Nanobody variants against a Saccharibacteria HD domain protein

The target is an HD domain-containing protein from Candidatus Saccharibacteria, and the sequence shown may be one domain of it. The site is a mostly helical surface with adjoining loops, where hydrophobic and charged side chains lie together.

Target sequence: METREKALMFFLEARNWPGFSVSWEKHSRNVAKIAEAVAMAVNKYQEEYLKLPSEINVDEAYAAGLLHDIGRTLEENPGLRHPIIGYEFLKSVGLEIPAQISMTHTYYDYHKIDRTEFWEEIDEASTKFTQDYMQTAELTDIDLLIQLADNMGHNSGIMTVSDRFCEILSRHRIRSATDHVRALYNLKQYFDKKAGINIYELFRDEIIRTTMIEPNGIMRERQQITDETEEKL

Starting nanobody (VHH): EVQLVESGGGLVQAGGSLRLSCAASGFVFSIHRFGWYRQAPGKQRVVVASISNGGSTDYANSVKGRFTISRDNAKNTVYLQMNSLKPEDTAVYYCARSLGPKGSLLLSWGQGTQVTVSS

This is the structural model for those sequences.
Amino acid sequence: METREKALMFFLEARNWPGFSVSWEKHSRNVAKIAEAVAMAVNKYQEEYLKLPSEINVDEAYAAGLLHDIGRTLEENPGLRHPIIGYEFLKSVGLEIPAQISMTHTYYDYHKIDRTEFWEEIDEASTKFTQDYMQTAELTDIDLLIQLADNMGHNSGIMTVSDRFCEILSRHRIRSATDHVRALYNLKQYFDKKAGINIYELFRDEIIRTTMIEPNGIMRERQQITDETEEKL
Amino acid sequence: EVQLVESGGGLVQAGGSLRLSCAASGFVFSIHRFGWYRQAPGKQRVVVASISNGGSTDYANSVKGRFTISRDNAKNTVYLQMNSLKPEDTAVYYCARSLGPKGSLLLSWGQGTQVTVSS
Repeated sequence: METREKALMFFLEARNWPGFSVSWEKHSRNVAKIAEAVAMAVNKYQEEYLKLPSEINVDEAYAAGLLHDIGRTLEENPGLRHPIIGYEFLKSVGLEIPAQISMTHTYYDYHKIDRTEFWEEIDEASTKFTQDYMQTAELTDIDLLIQLADNMGHNSGIMTVSDRFCEILSRHRIRSATDHVRALYNLKQYFDKKAGINIYELFRDEIIRTTMIEPNGIMRERQQITDETEEKL
Repeated sequence: EVQLVESGGGLVQAGGSLRLSCAASGFVFSIHRFGWYRQAPGKQRVVVASISNGGSTDYANSVKGRFTISRDNAKNTVYLQMNSLKPEDTAVYYCARSLGPKGSLLLSWGQGTQVTVSS
């Protein structure tokens, strides 16, 4: 079974799982879309301008993006242990790359960011498992790409890392926010360099629609209207 | 190494009680769903009871009101309290860990413990 087809099969099955939400589904599709487009742009730049082999398996990047948060769907009250839950599930079905990314996607710049407040919110066994895993994990460009895409994809659409992180801060206090922002900007810059372009250009119309920004103020009615957006108005 | 080790089985008269235990190691206990399954001679292994990582329980109709599944995350142990035992409860009982709805994604099993209910 092709990696992309197997990933889509499990993604659709998750609609029947206790933690399923439309927000999870939309977020995950946007992360997969971002991962695919950026991977293709990186490979194009490597092959055509740098004369180097393709670096990123596009199907694996798409599959990893689609499945990165699947652990949230597998528990009744999704929470901060979803990386471990997703890891165990994806390992059990032979999806090794998505399994690693389920563990790593949340922990960008792991060795430099103080996450003490995060460890205080989960049990000791889960903390130890995660820390042991991240201590020795060998991150690939797909791991880094999903870390970036997770911080651009939202259930409402595709955002800059700045807007996405501000949305996160509107819901959570983060003591190390400066370090998080710096790490996310570094991830963006890393992939801009690898792709030979500002990768936001790949999503220009989507980013504008999601943010509803105009030069002298905010215009909110020009985006494509979804049932969710219409209901909130 | 992942291990699930059942204990507490044995011979008991009809109407009696037994408490099965399943000691778990080698994985993060608290994220998993656990279930007790049983297999009578010549029959297929079937689910008897399950407990989610959040503590929600589910039971086969044949054991509702008589059996109680529980978990102790601090001791990495799952229990099955079996009351009002009947001869048809005679089987090998297995502990299993799983993920997904109703334990549909079975990851590992124990070796089993024999329960024999005499009339």

Every structure is modeled, and every verdict on binding is predicted from the modeled interface rather than measured. Numbering is sequential along each chain, not by an antibody scheme. Each mutant is made from, and compared with, the best design so far, called the template. All substitutions are in the binder.

In the starting binder's CDR1 loop, Val28 and Ile31 meet largely hydrophobic target residues, and His32 rests against the target's Glu88. In CDR3, Arg97 forms a salt bridge with that glutamate, while Leu99, Pro101 and Leu105 make nonpolar contacts.

1. The substitution is leucine 105 to valine, in CDR3, where the leucine touches the target's Phe89. Predicted binding is about the same, and the template stays. Valine still reaches Phe89, which suggests that a shorter hydrophobic side chain suffices for this contact.

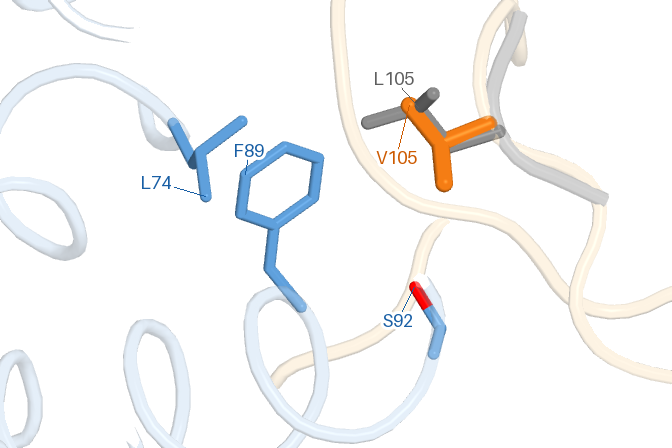
Leucine 105 to valine, with the old side chain gray, the new one orange, and target Leu74, Phe89 and Ser92 blue. Throughout, dashed lines are the polar contacts of just the one model drawn; only those that persist from model to model count as bonds in the text.

2. This mutant combines valine 28 to serine in CDR1 with proline 101 to tryptophan in CDR3. Val28 lies against the target's Ile84 and Phe129, and Pro101 against its Trp17 and Pro18. The mutant is predicted to bind far more weakly and is dropped. It cannot be placed reliably on the target. A polar serine may suit the hydrophobic patch poorly, or tryptophan may be too bulky.

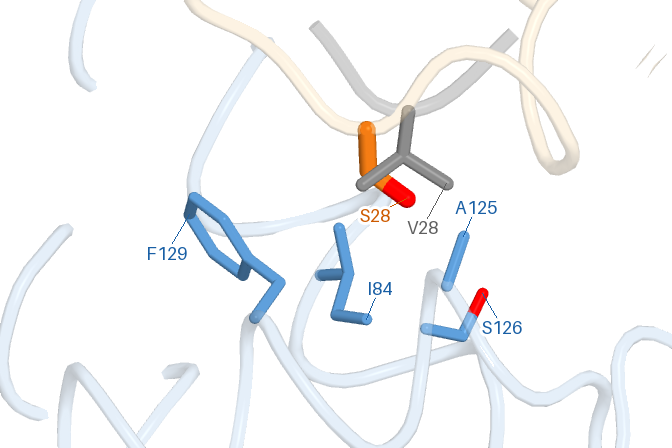
Valine 28 to serine, beside target Ile84, Ala125, Ser126 and Phe129.

3. Serine 30 to asparagine in CDR1 accompanies leucine 99 to isoleucine in CDR3. Ser30 only grazes the target's Arg81, Asp123 and Ser126, while Leu99 contacts its Ile85 and Phe89. In silico the mutant is level with the template, which is retained. Asn30 hydrogen-bonds to Asp123, and Ile99 rests on target Glu88 instead of the hydrophobic pair, so a gain and a loss may cancel.

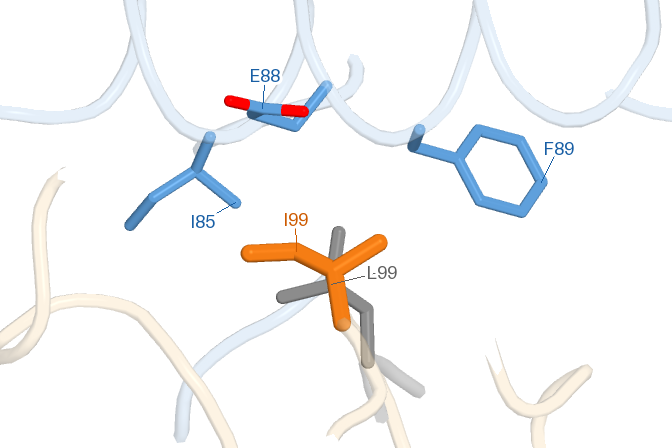
Leucine 99 to isoleucine, with target Ile85, Glu88 and Phe89.

4. Leucine 99 to phenylalanine alters the same contact with target Ile85 and Phe89. This mutant is predicted to bind far more tightly and becomes the template. Phe99 keeps both partners and also reaches the target's Leu74, Glu75 and Glu88. Elsewhere, the binder's Gly100 backbone gains a hydrogen bond to Glu75, and its Leu107 settles against target Glu88 and Ser92. The broad aromatic ring probably fills space that leucine leaves open, helping to seat the rest of CDR3.

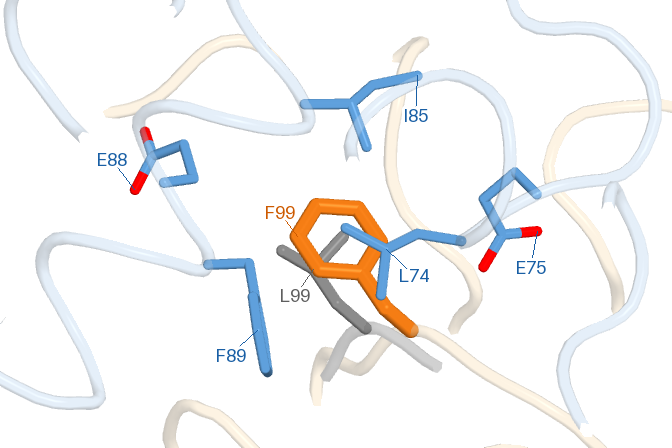
Leucine 99 to phenylalanine, among target Leu74, Glu75, Ile85, Glu88 and Phe89.

5. Leucine 107 to histidine replaces the CDR3 residue now lying against target Glu88 and Ser92. A much weaker binder is expected, so leucine stays. No dependable bound arrangement emerges. The more polar, rigid histidine ring may be a poor substitute for leucine's nonpolar surface.

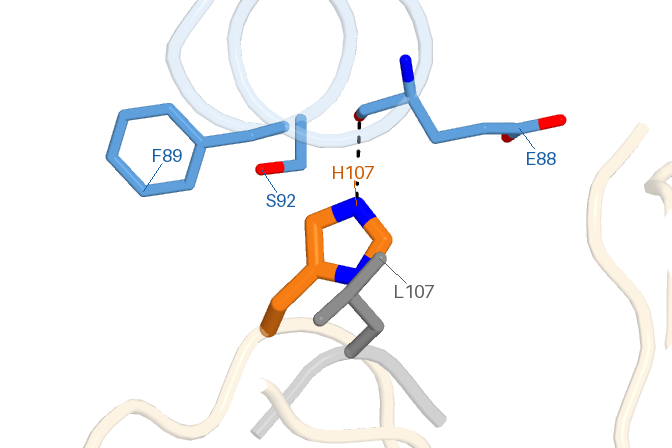
Leucine 107 to histidine, near target Glu88, Phe89 and Ser92.

6. Isoleucine 31 to valine in CDR1 comes with proline 101 to leucine in CDR3. Ile31 touches target Arg81, Ile84 and Ile85, and Pro101 touches target Trp17 and Pro18. The mutant outperforms the template in silico, and both substitutions are carried forward. Val31 keeps Ile84 and Ile85, while Leu101 only brushes Pro18. The binder's Val28 now contacts target Glu88 and hydrogen-bonds to it through the backbone, although binder Leu107 loses that glutamate. Binder Arg33 gains a salt bridge with target Glu75. The loops may be settling into a better fit, but this pair alone cannot show which substitution is responsible.

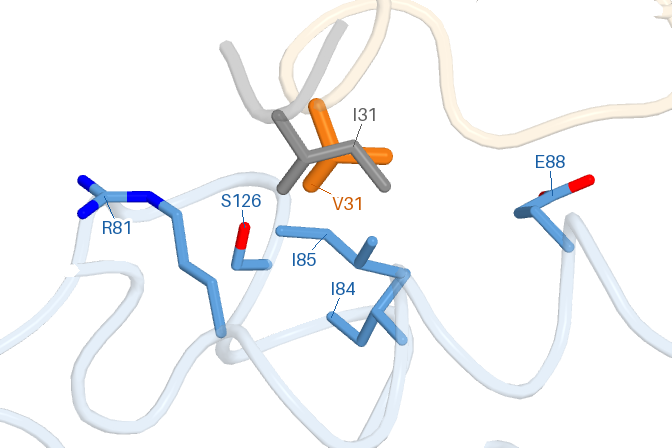
Isoleucine 31 to valine, with target Arg81, Ile84, Ile85, Glu88 and Ser126.

7. The substitutions are valine 31 to phenylalanine and phenylalanine 99 to valine. Val31 sits on target Ile84 and Ile85, and Phe99 spans target Leu74, Glu75, Ile85, Glu88 and Phe89. Predicted binding is far weaker, and the template is unchanged. With no trustworthy complex to inspect, plausible causes are crowding at position 31, a gap at 99, or both.

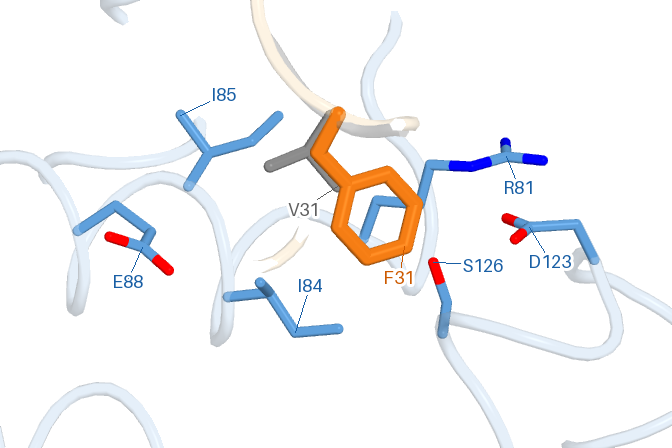
Valine 31 to phenylalanine, laid onto the template's pose near target Arg81, Ile84, Ile85 and Glu88.

8. Phenylalanine 99 to glutamate is paired with leucine 101 to histidine. Phe99 covers the patch around target Ile85 and Phe89, whereas Leu101 hardly meets target Pro18. The mutant underperforms by a wide margin in silico and is set aside. Its placement is uncertain, but glutamate would put a negative charge near the target's Glu75 and Glu88, probably adding repulsion to the loss of the ring.

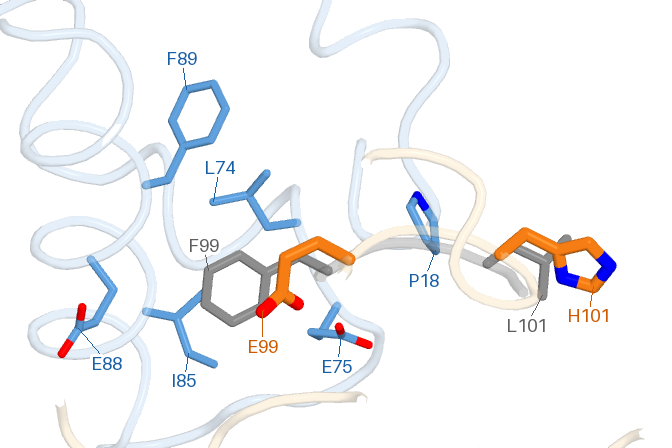
Phenylalanine 99 to glutamate and leucine 101 to histidine, laid onto the template's pose near target Pro18, Glu75, Glu88 and Phe89.

9. Valine 28 to lysine joins phenylalanine 99 to leucine. Val28 touches target Ile84, Glu88 and Phe129, with a backbone hydrogen bond to Glu88, and Phe99 reaches from target Leu74 to Phe89. The result is expected to be a far weaker binder and is not kept. Its contacts cannot be assigned with confidence. A charge on the hydrophobic patch may compound the effect of a smaller residue at 99.

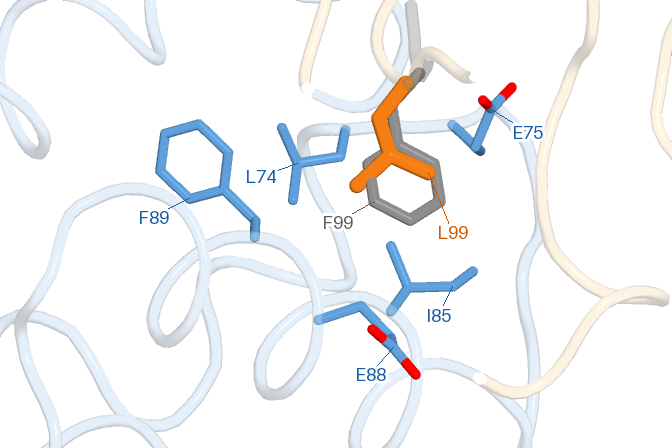
Phenylalanine 99 to leucine, laid onto the template's pose among target Leu74, Glu75, Ile85, Glu88 and Phe89.

10. This mutant carries arginine 33 to asparagine in CDR1 and phenylalanine 99 to leucine. Arg33 forms a salt bridge with target Glu75, which Phe99 also touches. It is predicted to bind much more weakly, and the template stands. Asn33 makes no stable target contact, Leu99 keeps only target Glu88 and Phe89, and binder Gly100 loses its backbone hydrogen bonds to target Leu74 and Glu75. Binder Asn53 gains a hydrogen bond to Glu75 and binder Leu105 meets Phe89, but these apparently cannot replace the lost hold on the target loop.

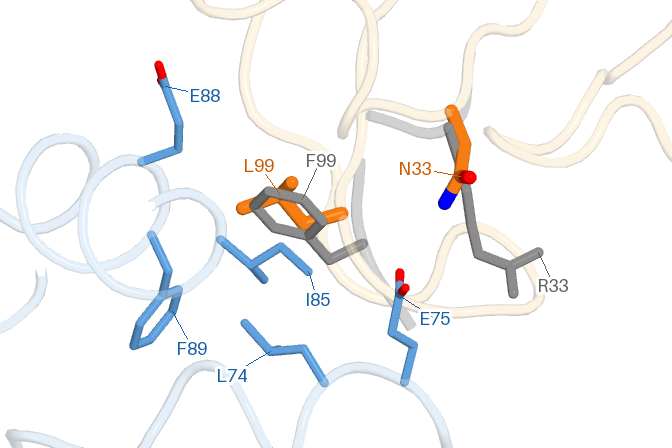
Phenylalanine 99 to leucine and arginine 33 to asparagine, with target Leu74, Glu75, Ile85, Glu88 and Phe89.

11. Valine 31 to isoleucine and arginine 33 to aspartate both fall in CDR1. Val31 contacts target Ile84 and Ile85, and Arg33 pairs with target Glu75. In silico the mutant greatly underperforms and is discarded. No reliable complex is obtained. The charge reversal could turn attraction to Glu75 into repulsion, and the larger residue at 31 may contribute.

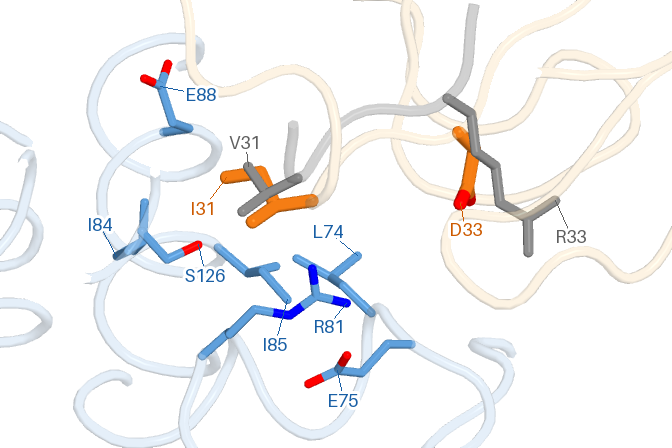
Valine 31 to isoleucine and arginine 33 to aspartate, laid onto the template's pose near target Glu75, Ile84 and Ile85.

12. Valine 31 to asparagine is combined with leucine 105 to alanine. Val31 rests on target Ile84 and Ile85, and in this template Leu105 touches target Trp17. Far weaker binding is predicted, so neither substitution is kept. The bound position is unresolved. Both changes remove hydrophobic surface, and either could account for the result.

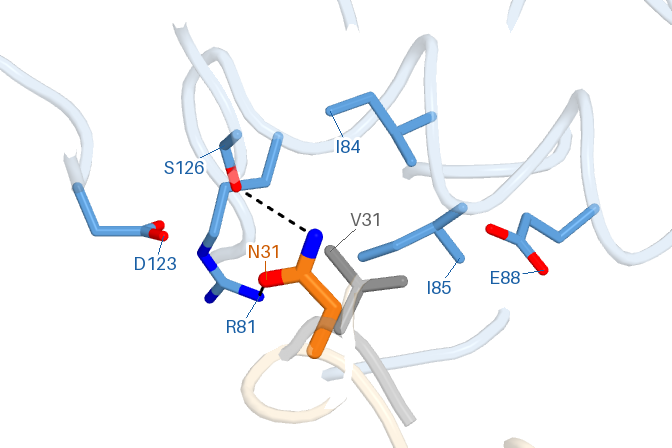
Valine 31 to asparagine, near target Arg81, Ile84, Ile85 and Glu88.

13. Phenylalanine 99 to leucine comes with leucine 105 to valine. Phe99 contacts target Leu74, Glu75, Ile85, Glu88 and Phe89, and Leu105 contacts target Trp17. The mutant is expected to be a weaker binder, and the template remains. Leu99 no longer reaches Glu75, and Val105 shifts to Phe89. Binder Val28 also stops resting against Glu88, and binder Leu107 leaves target Ser92. Loss of the ring is the likelier cause, given mutant 4.

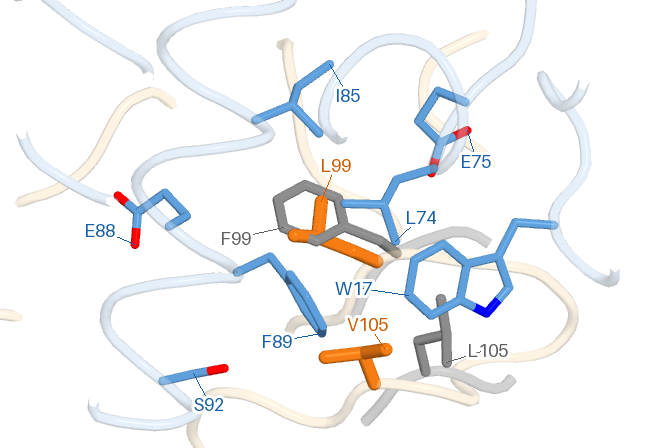
Phenylalanine 99 to leucine and leucine 105 to valine, with target Trp17, Leu74, Glu75, Ile85 and Phe89.

14. Valine 31 to isoleucine is made alone, at the contact with target Ile84 and Ile85. The mutant underperforms in silico, so valine stays. Ile31 keeps both partners and adds target Arg81, but binder Val28 loses its contact and backbone hydrogen bond with target Glu88. The extra carbon may nudge CDR1 out of position, which supports a role for Val31 in mutant 6.

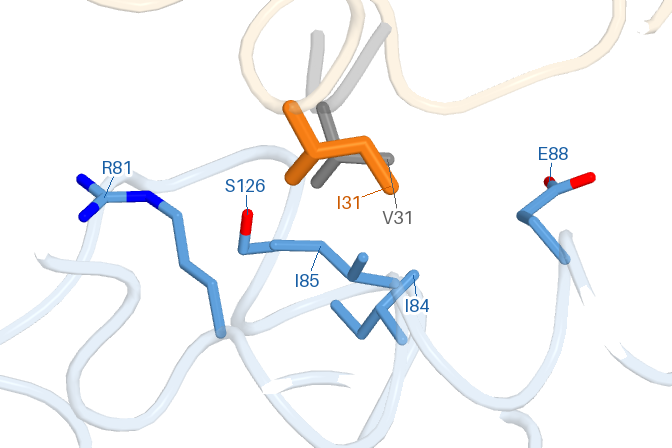
Valine 31 to isoleucine, beside target Arg81, Ile84, Ile85, Glu88 and Ser126.

15. Serine 98 to alanine and leucine 105 to valine both lie in CDR3. Ser98 has no consistent target contact, and Leu105 touches target Trp17. The mutant is predicted to bind more tightly and becomes the template. Ala98 likewise lacks a steady partner, while Val105 contacts target Trp17, Leu74 and Phe89. Binder Val28 no longer rests against target Glu88 but keeps its hydrogen bond. Valine may fit this hydrophobic cluster better, yet it brings no evident gain in mutants 1 and 13. Its benefit may depend on the surrounding loop, or Ala98 may help indirectly.

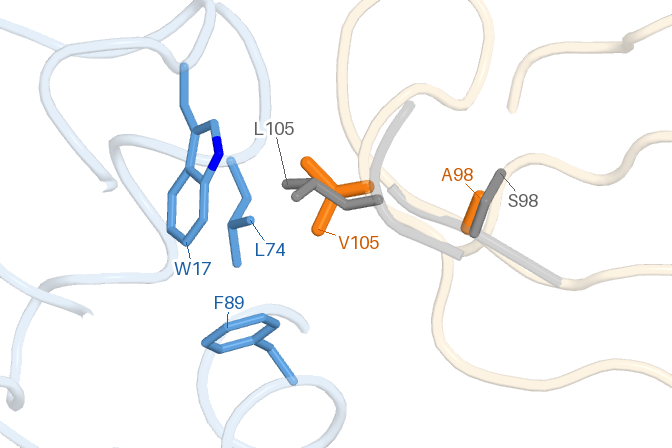
Leucine 105 to valine and serine 98 to alanine, with target Trp17, Leu74 and Phe89.

16. Phenylalanine 99 to valine is paired with glycine 100 to lysine in CDR3. Phe99 covers the patch around target Ile85 and Phe89, and the Gly100 backbone hydrogen-bonds to target Leu74 and Glu75. A much weaker binder is expected, and the template is retained. The mutant has no convincing placement. Valine probably underfills the patch, and lysine may disturb a backbone shape that glycine permits.

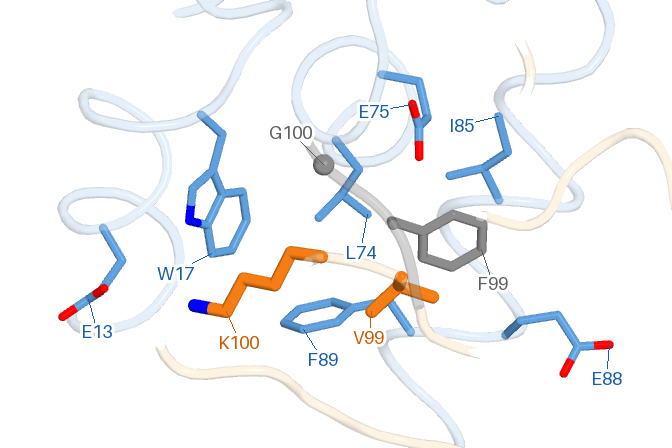
Phenylalanine 99 to valine and glycine 100 to lysine, near target Glu13, Trp17, Leu74, Glu75 and Phe89.

The best design overall is mutant 15, which has a confidently modeled interface and is predicted to bind far more tightly than the start. It carries isoleucine 31 to valine, serine 98 to alanine, leucine 99 to phenylalanine, proline 101 to leucine and leucine 105 to valine.

Final sequence: EVQLVESGGGLVQAGGSLRLSCAASGFVFSVHRFGWYRQAPGKQRVVVASISNGGSTDYANSVKGRFTISRDNAKNTVYLQMNSLKPEDTAVYYCARAFGLKGSVLLSWGQGTQVTVSS

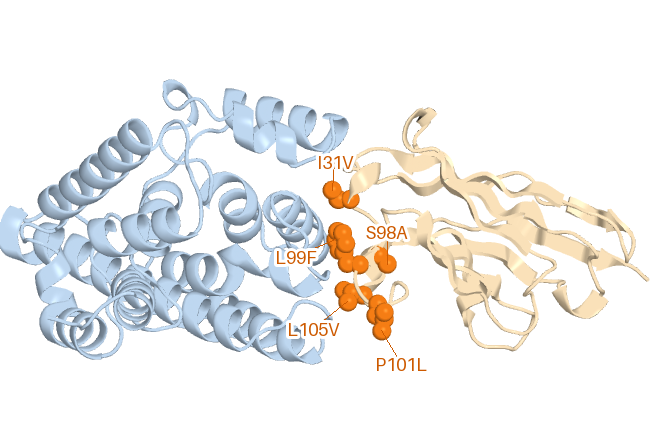
The whole final complex, with the target pale blue, the binder pale orange, and side chains that differ from the start as orange spheres.

Against this target, the predictions favor closely fitted hydrophobic side chains bordered by positive charges. The clearest preference is for phenylalanine at binder position 99, bridging the target's Leu74 and Glu75 loop and its Ile85, Glu88 and Phe89 helix. Around it, the favored binder has aliphatic residues: Val28 on target Ile84 and Phe129, Val31 rather than isoleucine on target Ile84 and Ile85, Val105 among target Trp17, Leu74 and Phe89, and Leu107 on target Phe89 and Ser92.

The favored polar contacts pair binder Arg33 with target Glu75 and binder Arg97 with target Glu88, although Arg97 is never varied. Hydrogen bonds from the binder's Val28 and Gly100 backbones, and from its Ser30 to target Asp123, accompany them. The predictions argue against a smaller residue at 99 and histidine at 107. Paired substitutions, where the cause is less certain, also warn against polar residues at 28 or 31, a bulky ring at 31, an acid at 99, and replacing Arg33 or Gly100.